Substitutions in a minibinder against bacterial dihydroorotate dehydrogenase

The target is a bacterial protein annotated as dihydroorotate dehydrogenase, and the binder is a 75-residue miniprotein. Every structure here is computed rather than measured, and every verdict on binding is a prediction drawn from the modelled interface.

Target sequence: MTDERTKMNATIYKIVPALLWQEARRAGQFAGAPIDLADGFIHFSTHDQVAETAARHFEGQTDLLLVAVDADALGDKLVYEPSRGGALFPHLYAPLTLDAVRWEKPLPLGADGKHIFPELAP

Starting binder: SDEELRRKLIALMRRFLEGSPYNSEILRSLIERAENGSLEDVEKAIEMIGVMIQLVIVVIERIIMAIRGEKPDYD

Here is the predicted structure of the unmutated complex.
């Protein structure tokens, strides 16, 4: 059975309100959105999970950022765990240090009510 | 008046800050900006309070799920 860390996506994604991210940049780290603080780890999505995450949890919301994170930079506190539909989702059991961030881009709401994603890396 | 409402809102936000042990420096900074800034700064402070309230709601939901023997599957 392959070690999940050797098969992890190189980039993982967080959808976050722009205000919350702005404050994280001022503070020097992202401690988590309310759901992350309540669950005790930061929830991320892979490139093939993030559109459904937006649809389920961010429907109709504006002023969002998509934050791309270098999974290899996060170390052993990043683990993949079963969640939605039995699939493995990346969970970070530490604050997200900003040096692991590859980019942050607007995630605008389209006219059809779905968010418009930039190009995503696997 | 609008200025009286703004002053009362700032005072309530400071009271909320004293009761919130996490992210308190972030909210404190936003409130300070709102006292000496624009309506946009007041809106940002209100939005951050909204985020903190969402945390309380999520925590309550997690407690209820735990009592019911349910596991969260937020993702």
């Amino acid at each position: 059975m392959t070690d999940e860390r050797t098969k992890m996506n190189a980039t993982i994604y967080k959808i976050v309100p722009a205000l919350l991210w702005q404050e994280a940049r001022r503070a020097g780290q992202f401690a988590g959105a309310p759901i992350d603080l309540a669950d005790g780890f930061i929830h991320f999505s892979t490139h093939d999970q993030v559109a459904e995450t937006a649809a389920r949890h961010f429907e109709g919301q504006t002023d969002l950022l998509l934050v791309a994170v270098d999974a290899d930079a996060l170390g052993d506190k990043l683990v993949y765990e079963p969640s939605r539909g039995g699939a493995l989702f990346p969970h970070l059991y530490a604050p997200l240090t900003l040096d692991a961030v590859r980019w942050e881009k607007p995630l605008p709401l389209g006219a059809d009510g779905k968010h418009i994603f930039p190009e995503l890396a696997p | 008046s609008d200025e009286e409402l703004r002053r009362k809102l700032i005072a309530l936000m400071r009271r909320f800050l004293e009761g919130s042990p996490y992210n308190s420096e972030i909210l404190r900074s936003l409130i300070e900006r709102a006292e000496n800034g624009s309506l946009e700064d007041v809106e940002k402070a209100i939005e951050m309070i909204g985020v903190m309230i969402q945390l309380v709601i999520v925590v309550i939901e997690r407690i209820i799920m735990a009592i019911r023997g349910e596991k969260p599957d937020y993702d």

The starting design lays two helices against the target. On the first, Y22 touches target L37, while I26, L30 and R33 gather around target E23. The second runs from target L19 past P34, I35, L37 and A38 to D39. The binder ends in a loop, whose Y74 and D75 reach a patch containing target H43, H57, S83 and H91. This design is the first lead, and each mutant is built from and compared with the current lead.

Problem: With E to W at position 25 and I to H at position 26, is binding tightened or loosened?

Solution: Loosened, the prediction says. In the first helix, binder E25 only grazes target R26, while binder I26 rests against target E23. The mutant cannot be placed reliably on the target, so its contacts are unknown, and neither substitution can be blamed alone.

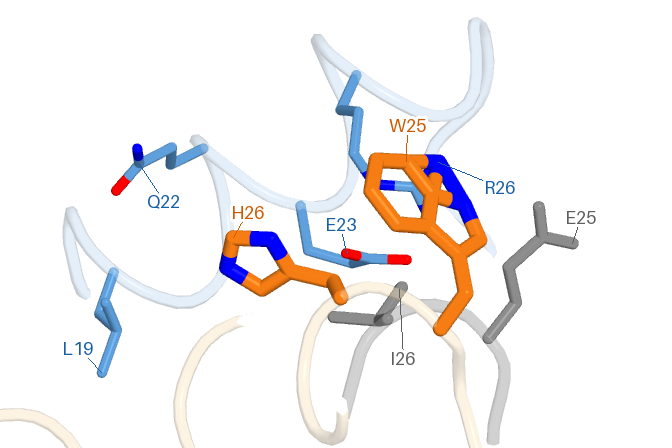
E to W at position 25 and I to H at position 26 near target L19, Q22, E23 and R26, with old side chains gray, new ones orange and target residues blue. The close-ups each come from a single predicted structure, whose polar contacts are dashed; the text follows the consensus of the predictions, so the two can differ.

Problem: Would Q to E at position 54 compromise the binder's hold?

Solution: Unlikely; the hold is predicted to tighten. Both side chains lie against target P34 from the second helix, so the local contact does not explain the gain. Elsewhere, binder Y22 picks up a hydrogen bond to the backbone of target G32, which may reflect a small shift in seating. This mutant becomes the current lead.

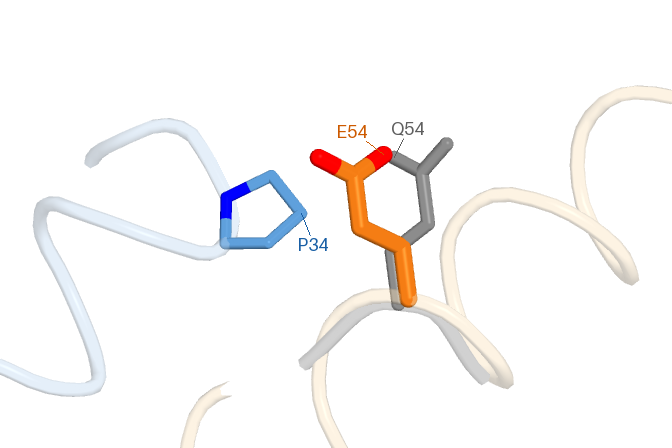
Q to E at position 54, beside target P34.

Problem: How does I to L at position 26 affect affinity?

Solution: It has no discernible effect on predicted affinity. The binder's isoleucine touches target E23 and A27, and leucine keeps only E23. A similar hydrophobic side chain seems to serve equally well, and the lead keeps I26.

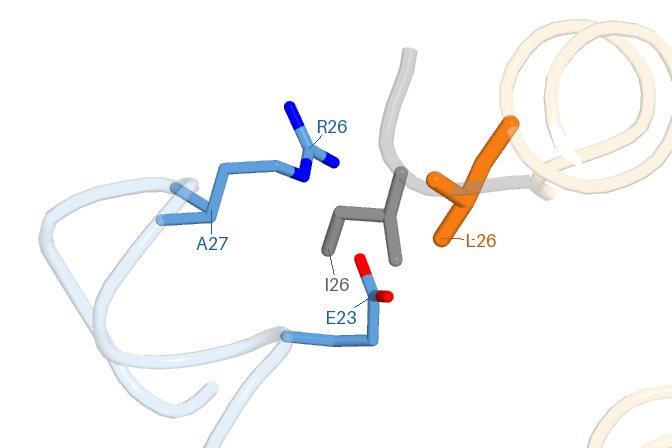
I to L at position 26, with target E23, R26 and A27.

Problem: Does Y to T at position 74 make a stronger or weaker binder?

Solution: Weaker, in the model. In the binder's end loop, Y74 lies against target I35, H43 and H57. Threonine keeps I35 and a backbone hydrogen bond to H57, but no longer lies against the histidines. It adds a hydrogen bond to target D39, and binder D75 gains contacts with target H57 and H91, yet these apparently cannot replace the broad aromatic ring.

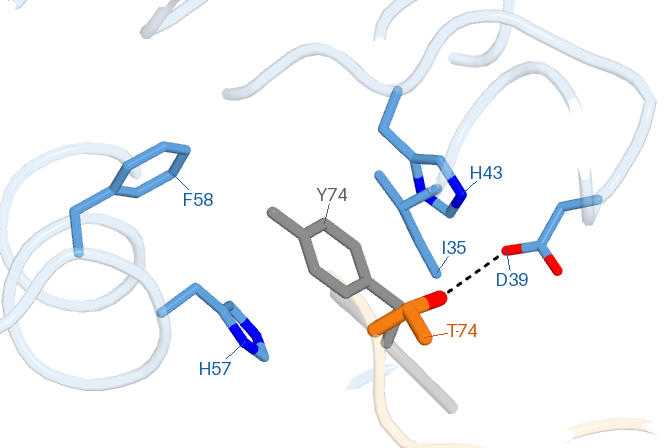
Y to T at position 74, among target I35, D39, H43, H57 and F58.

Problem: With M to F at position 48 and V to F at position 59, is binding tightened or loosened?

Solution: Loosened, going by the prediction. On the second helix, position 48 trades target L20 and E23 for L19, while position 59 goes from grazing target A38 to resting on L37 and A38. Elsewhere, binder Y22 loses its bond to target G32, binder R33 its salt bridge to target E23, and binder K44 its contact with target L19. This mutant alone cannot say which substitution is responsible.

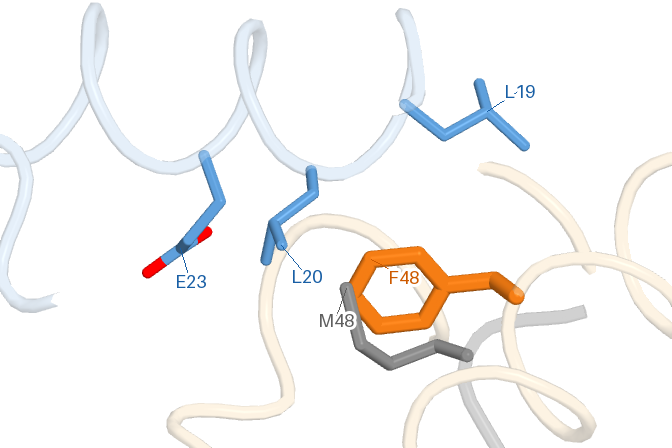
M to F at position 48, near target L19, L20 and E23.

Problem: Would M to F at position 48, by itself, compromise the hold?

Solution: Yes, the predicted hold weakens. The binder's phenylalanine keeps target E23 but again exchanges L20 for L19. Flexible methionine probably follows this surface better than a rigid ring does. This substitution could account for the previous loss, which leaves the effect of F59 open.

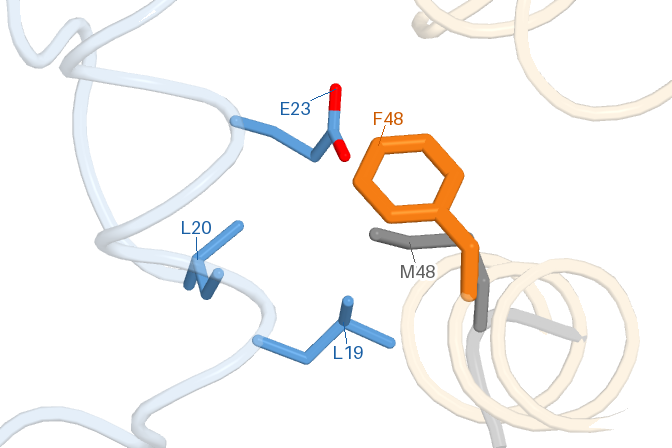
M to F at position 48 alone, with target L19, L20 and E23.

Problem: What does V to F at position 58 do to affinity?

Solution: Computed affinity stays about the same. On the second helix, valine touches target I35 and A38, whereas phenylalanine touches P34 and I35, and binder V59 settles against A38. The extra bulk seems to rearrange the hydrophobic contact without improving it, so V58 stays.

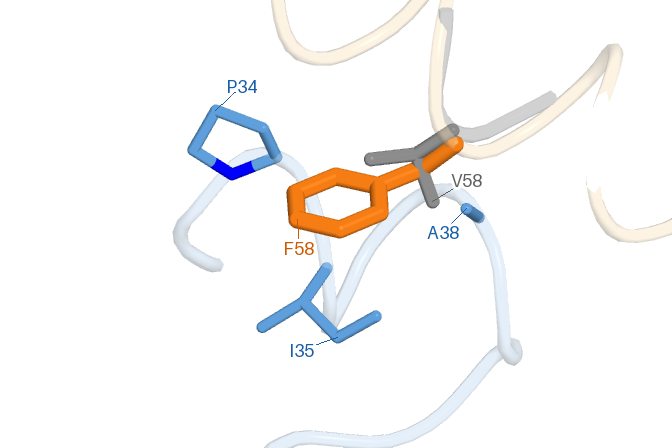
V to F at position 58, with target P34, I35 and A38.

Problem: Would you expect a stronger or weaker binder from Y to E at position 74?

Solution: The prediction is weaker. Glutamate keeps target I35 and the backbone hydrogen bond to H57, but gives up the tyrosine's side-chain contact with target H43 and H57. Binder D75 gains contact with target H91, without making up the difference. Threonine and glutamate share this loss, suggesting that the ring matters.

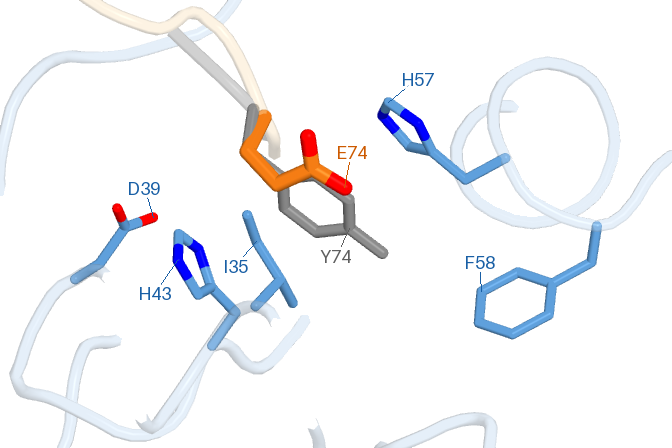
Y to E at position 74, among target I35, D39, H43, H57 and F58.

Problem: With R to A at position 62, is binding tightened or loosened?

Solution: Loosened, by the look of the model. Binder R62, late in the second helix, forms a salt bridge with target D39. Alanine has neither the reach nor the charge for that. The lost bridge is a plausible cause, though the mutant has no dependable modelled position to inspect.

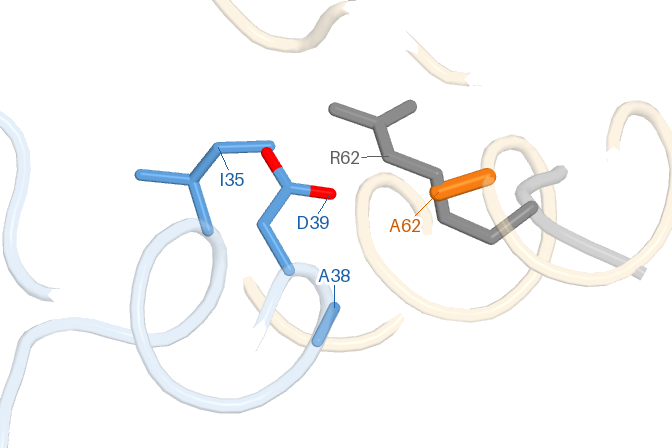
R to A at position 62, laid onto the earlier design's pose, with target I35, A38 and D39.

Problem: Would D to K at position 75 compromise the hold?

Solution: Yes, and the predicted loss is large. D75, the binder's last residue, hydrogen bonds to target H43, S83 and H91, touches F89 and makes a backbone hydrogen bond with R84. With lysine, the model finds no convincing placement for the binder. A long, positive side chain probably suits this polar site poorly, since it cannot accept hydrogen bonds as aspartate does.

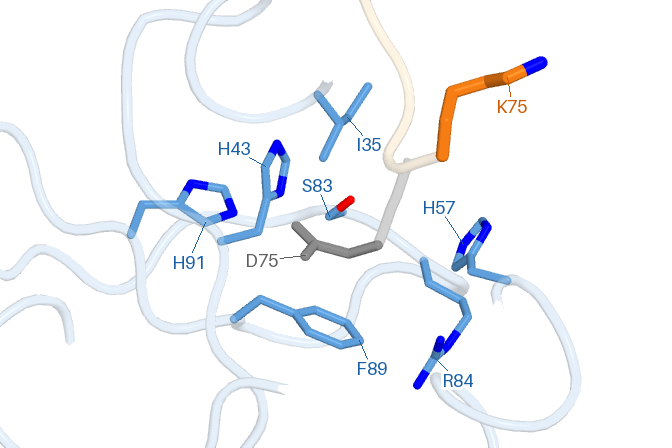
D to K at position 75, laid onto the earlier design's pose, near target H43, S83, R84, F89 and H91.

Problem: How does affinity respond to E to N at position 47?

Solution: Predicted affinity decreases. Binder E47 leans on target L19 from the second helix, while asparagine makes no consistent contact, perhaps because it is a carbon shorter. Binder Y22 also loses its contacts with target G32 and L37.

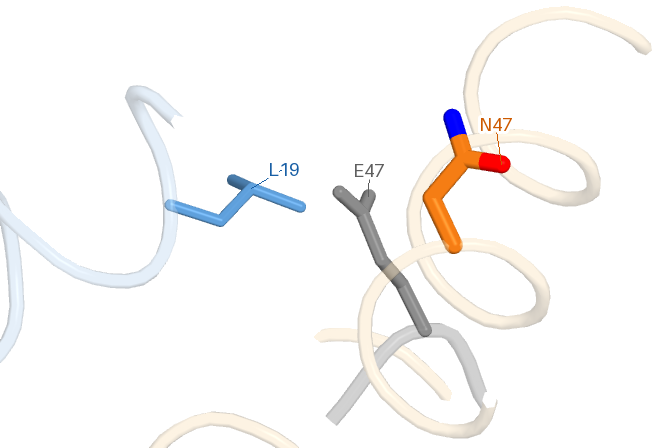
E to N at position 47, beside target L19.

Problem: With N to Y at position 23 and V to F at position 59, would you call the binder stronger or weaker?

Solution: Much stronger, according to the prediction. Binder N23, in the first helix, has no lasting contact with the target. Tyrosine there nestles against target L20, P34 and L37 and hydrogen bonds to the backbone of G32, a natural fit for a hydrophobic ring with a polar tip. Binder F59 covers target L37 and A38, where valine only brushed A38.

Elsewhere, binder R15 now hydrogen bonds to the backbone of target A38 and touches D39 and G40, while binder Y22 gives up target G32 and L37. Neither substitution is tested alone, so the credit belongs to the pair. Both join E54 in the current lead.

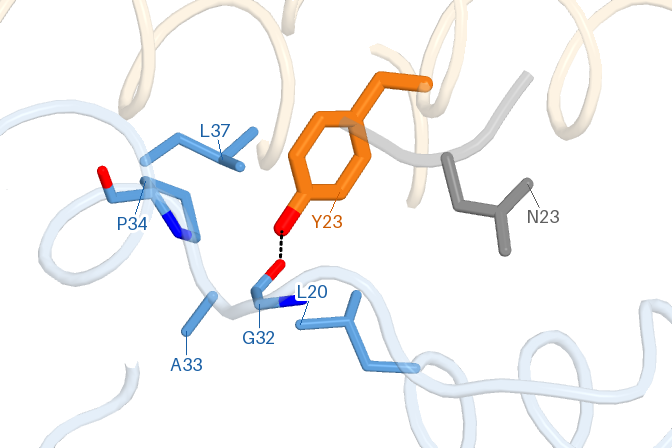
N to Y at position 23, with the old binder laid onto the new pose, near target L20, G32, A33, P34 and L37.

Problem: With R to Q at position 15, is binding tightened or loosened?

Solution: Seemingly neither, in the model. Glutamine in the first helix loses the arginine's contact with target D39 and G40, but hydrogen bonds to the backbone of both L37 and A38. A positive charge appears dispensable here. The lead keeps R15.

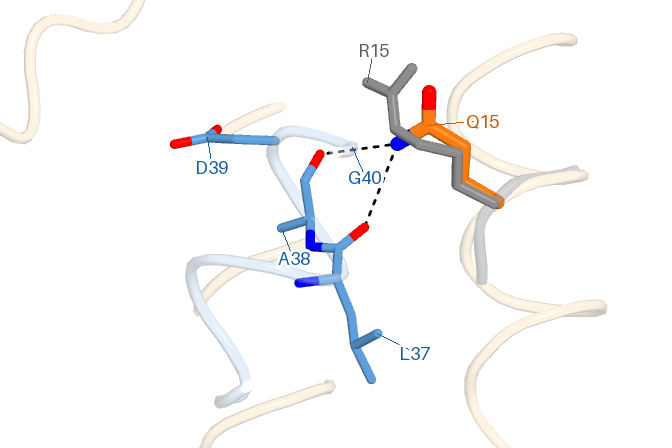
R to Q at position 15, with target L37, A38, D39 and G40.

Problem: Would R to K at position 15, with D to N at position 75, compromise the hold?

Solution: Unlikely; the predicted hold is about the same. Binder K15 only skims target L37 through G40, without the arginine's hydrogen bond. Binder N75 loses the hydrogen bond to target H43, but keeps the one to H91, makes backbone hydrogen bonds with S83 and R84, and still touches F89. Asparagine's resemblance to aspartate may explain why so much survives. Neither substitution is carried forward.

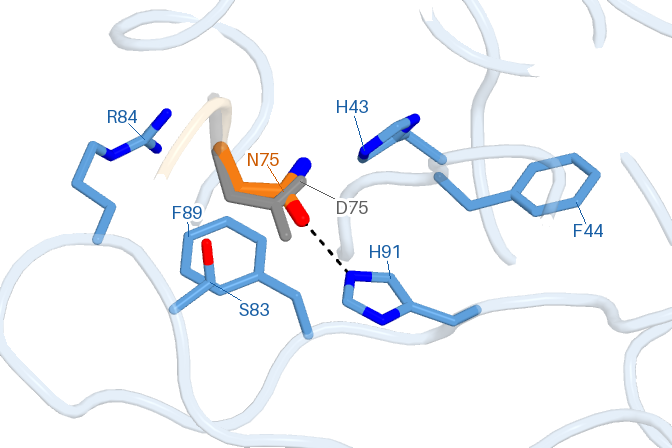
D to N at position 75, among target H43, F44, S83, R84, F89 and H91.

Problem: What is the effect on affinity of E to K at position 54?

Solution: The prediction shows no discernible change. Lysine lies against target P34 just as glutamate does, though binder M48 loses touch with target L19. Since reversing the charge is tolerated, the earlier gain from E54 is hard to attribute to its negative charge.

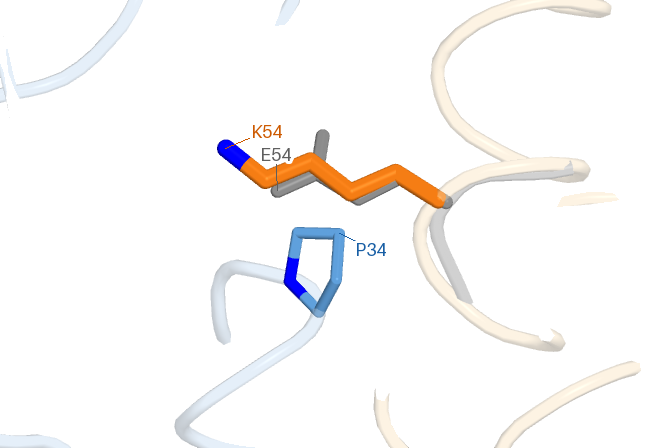
E to K at position 54, beside target P34.

Problem: Is the binder stronger or weaker with E to Q at position 47?

Solution: Neither; it is predicted to be comparable. Glutamine matches glutamate in length and keeps the contact with target L19. Set beside the asparagine mutant, made on an earlier lead, this suggests that reach matters more than charge. E47 stays.

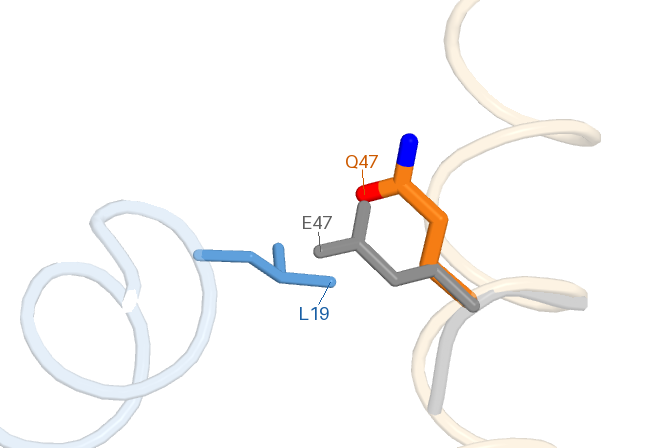
E to Q at position 47, beside target L19.

Problem: With E to L at position 54, is binding tightened or loosened?

Solution: Neither, as far as the model can tell. Leucine also rests on target P34, and binder M48 again loses target L19. Acidic, basic and hydrophobic side chains all appear acceptable here on this lead, which keeps E54.

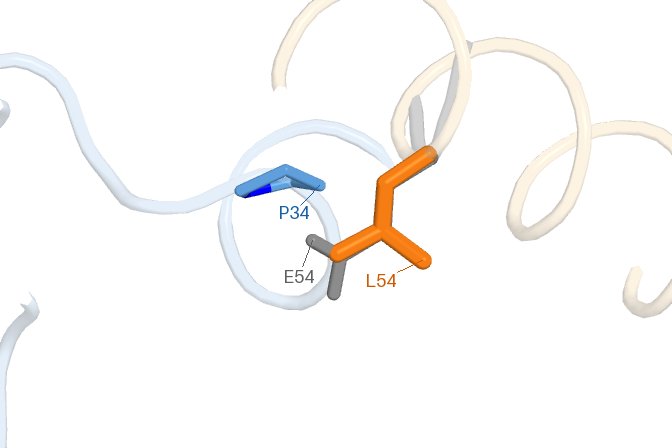
E to L at position 54, beside target P34.

Problem: Would R to Y at position 33 compromise the hold?

Solution: Yes, it is predicted to. From the first helix, binder R33 forms a salt bridge with target E23, despite lying against the like-charged target R26. Tyrosine makes no persistent contact, so the missing bridge is a likely cause. Binder D75 gains contact with target H43, but binder R15, Y22 and K44 lose interactions with target D39, A31 and L19, respectively.

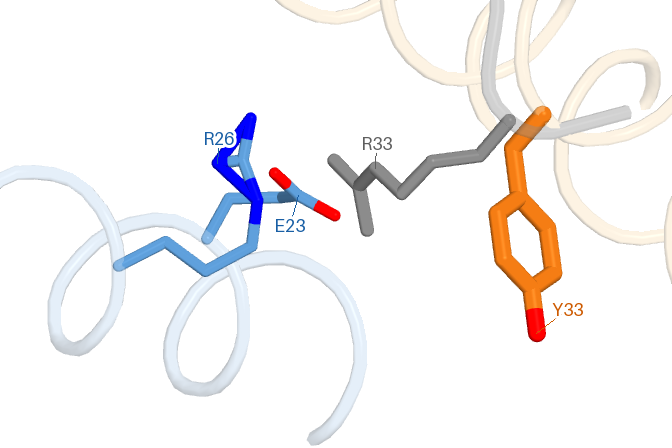
R to Y at position 33, with target E23 and R26.

Problem: How does V to I at position 58, with D to N at position 75, affect affinity?

Solution: Predicted affinity is essentially unchanged. Binder I58 adds target P34 to the valine's I35 and A38. Binder N75 again touches target H43 or its neighbors, here lying against H43, S83 and F89, and keeps hydrogen bonds with S83, R84 and H91 while losing the one to H43. Binder M48 slips off target L19. The pair is tolerated but not adopted.

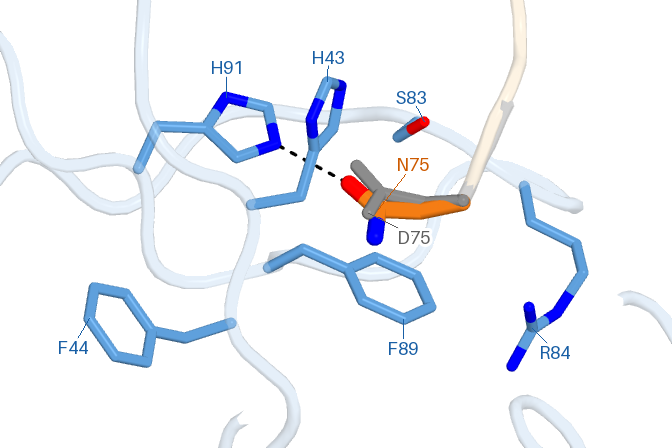
D to N at position 75, with target H43, F44, S83, R84, F89 and H91.

The best design overall carries Q to E at position 54, N to Y at position 23 and V to F at position 59. It is predicted to bind far better than the starting design, and its interface is modelled with confidence.

Final binder: SDEELRRKLIALMRRFLEGSPYYSEILRSLIERAENGSLEDVEKAIEMIGVMIELVIVFIERIIMAIRGEKPDYD

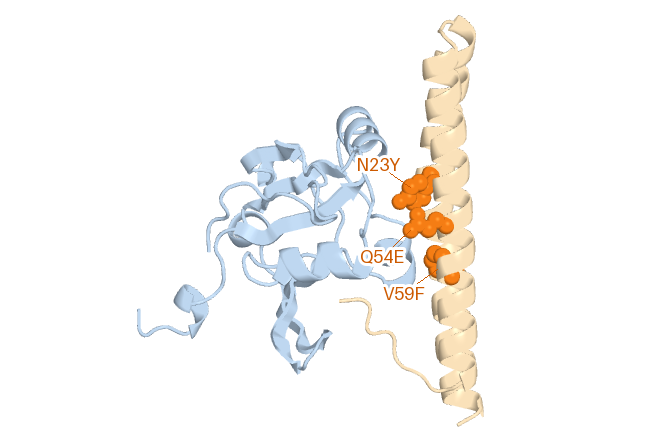
The final complex, with the target pale blue, the binder pale orange and the side chains that differ from the start as orange spheres.

What does this target want? The predictions favor covering its hydrophobic patch at L20, P34, L37 and A38, with binder Y23 and F59 as a pair, alongside V51, L55 and a hydrophobic residue at 58. They favor binder R33 and R62 opposite target E23 and D39. Near target L19 and L20, they prefer glutamate or glutamine at binder position 47 and flexible methionine at 48. In the end loop they favor tyrosine at 74 and a short hydrogen bond acceptor at 75, either aspartate or, in the combinations tried, asparagine.

Binder positions 15, 54 and 58 allow some variety, and 26 accepts leucine. The predictions argue against removing either salt bridge, shortening 47, placing phenylalanine at 48, combining W25 with H26, or swapping the ring at 74 for a smaller polar side chain. They argue most strongly against lysine at 75.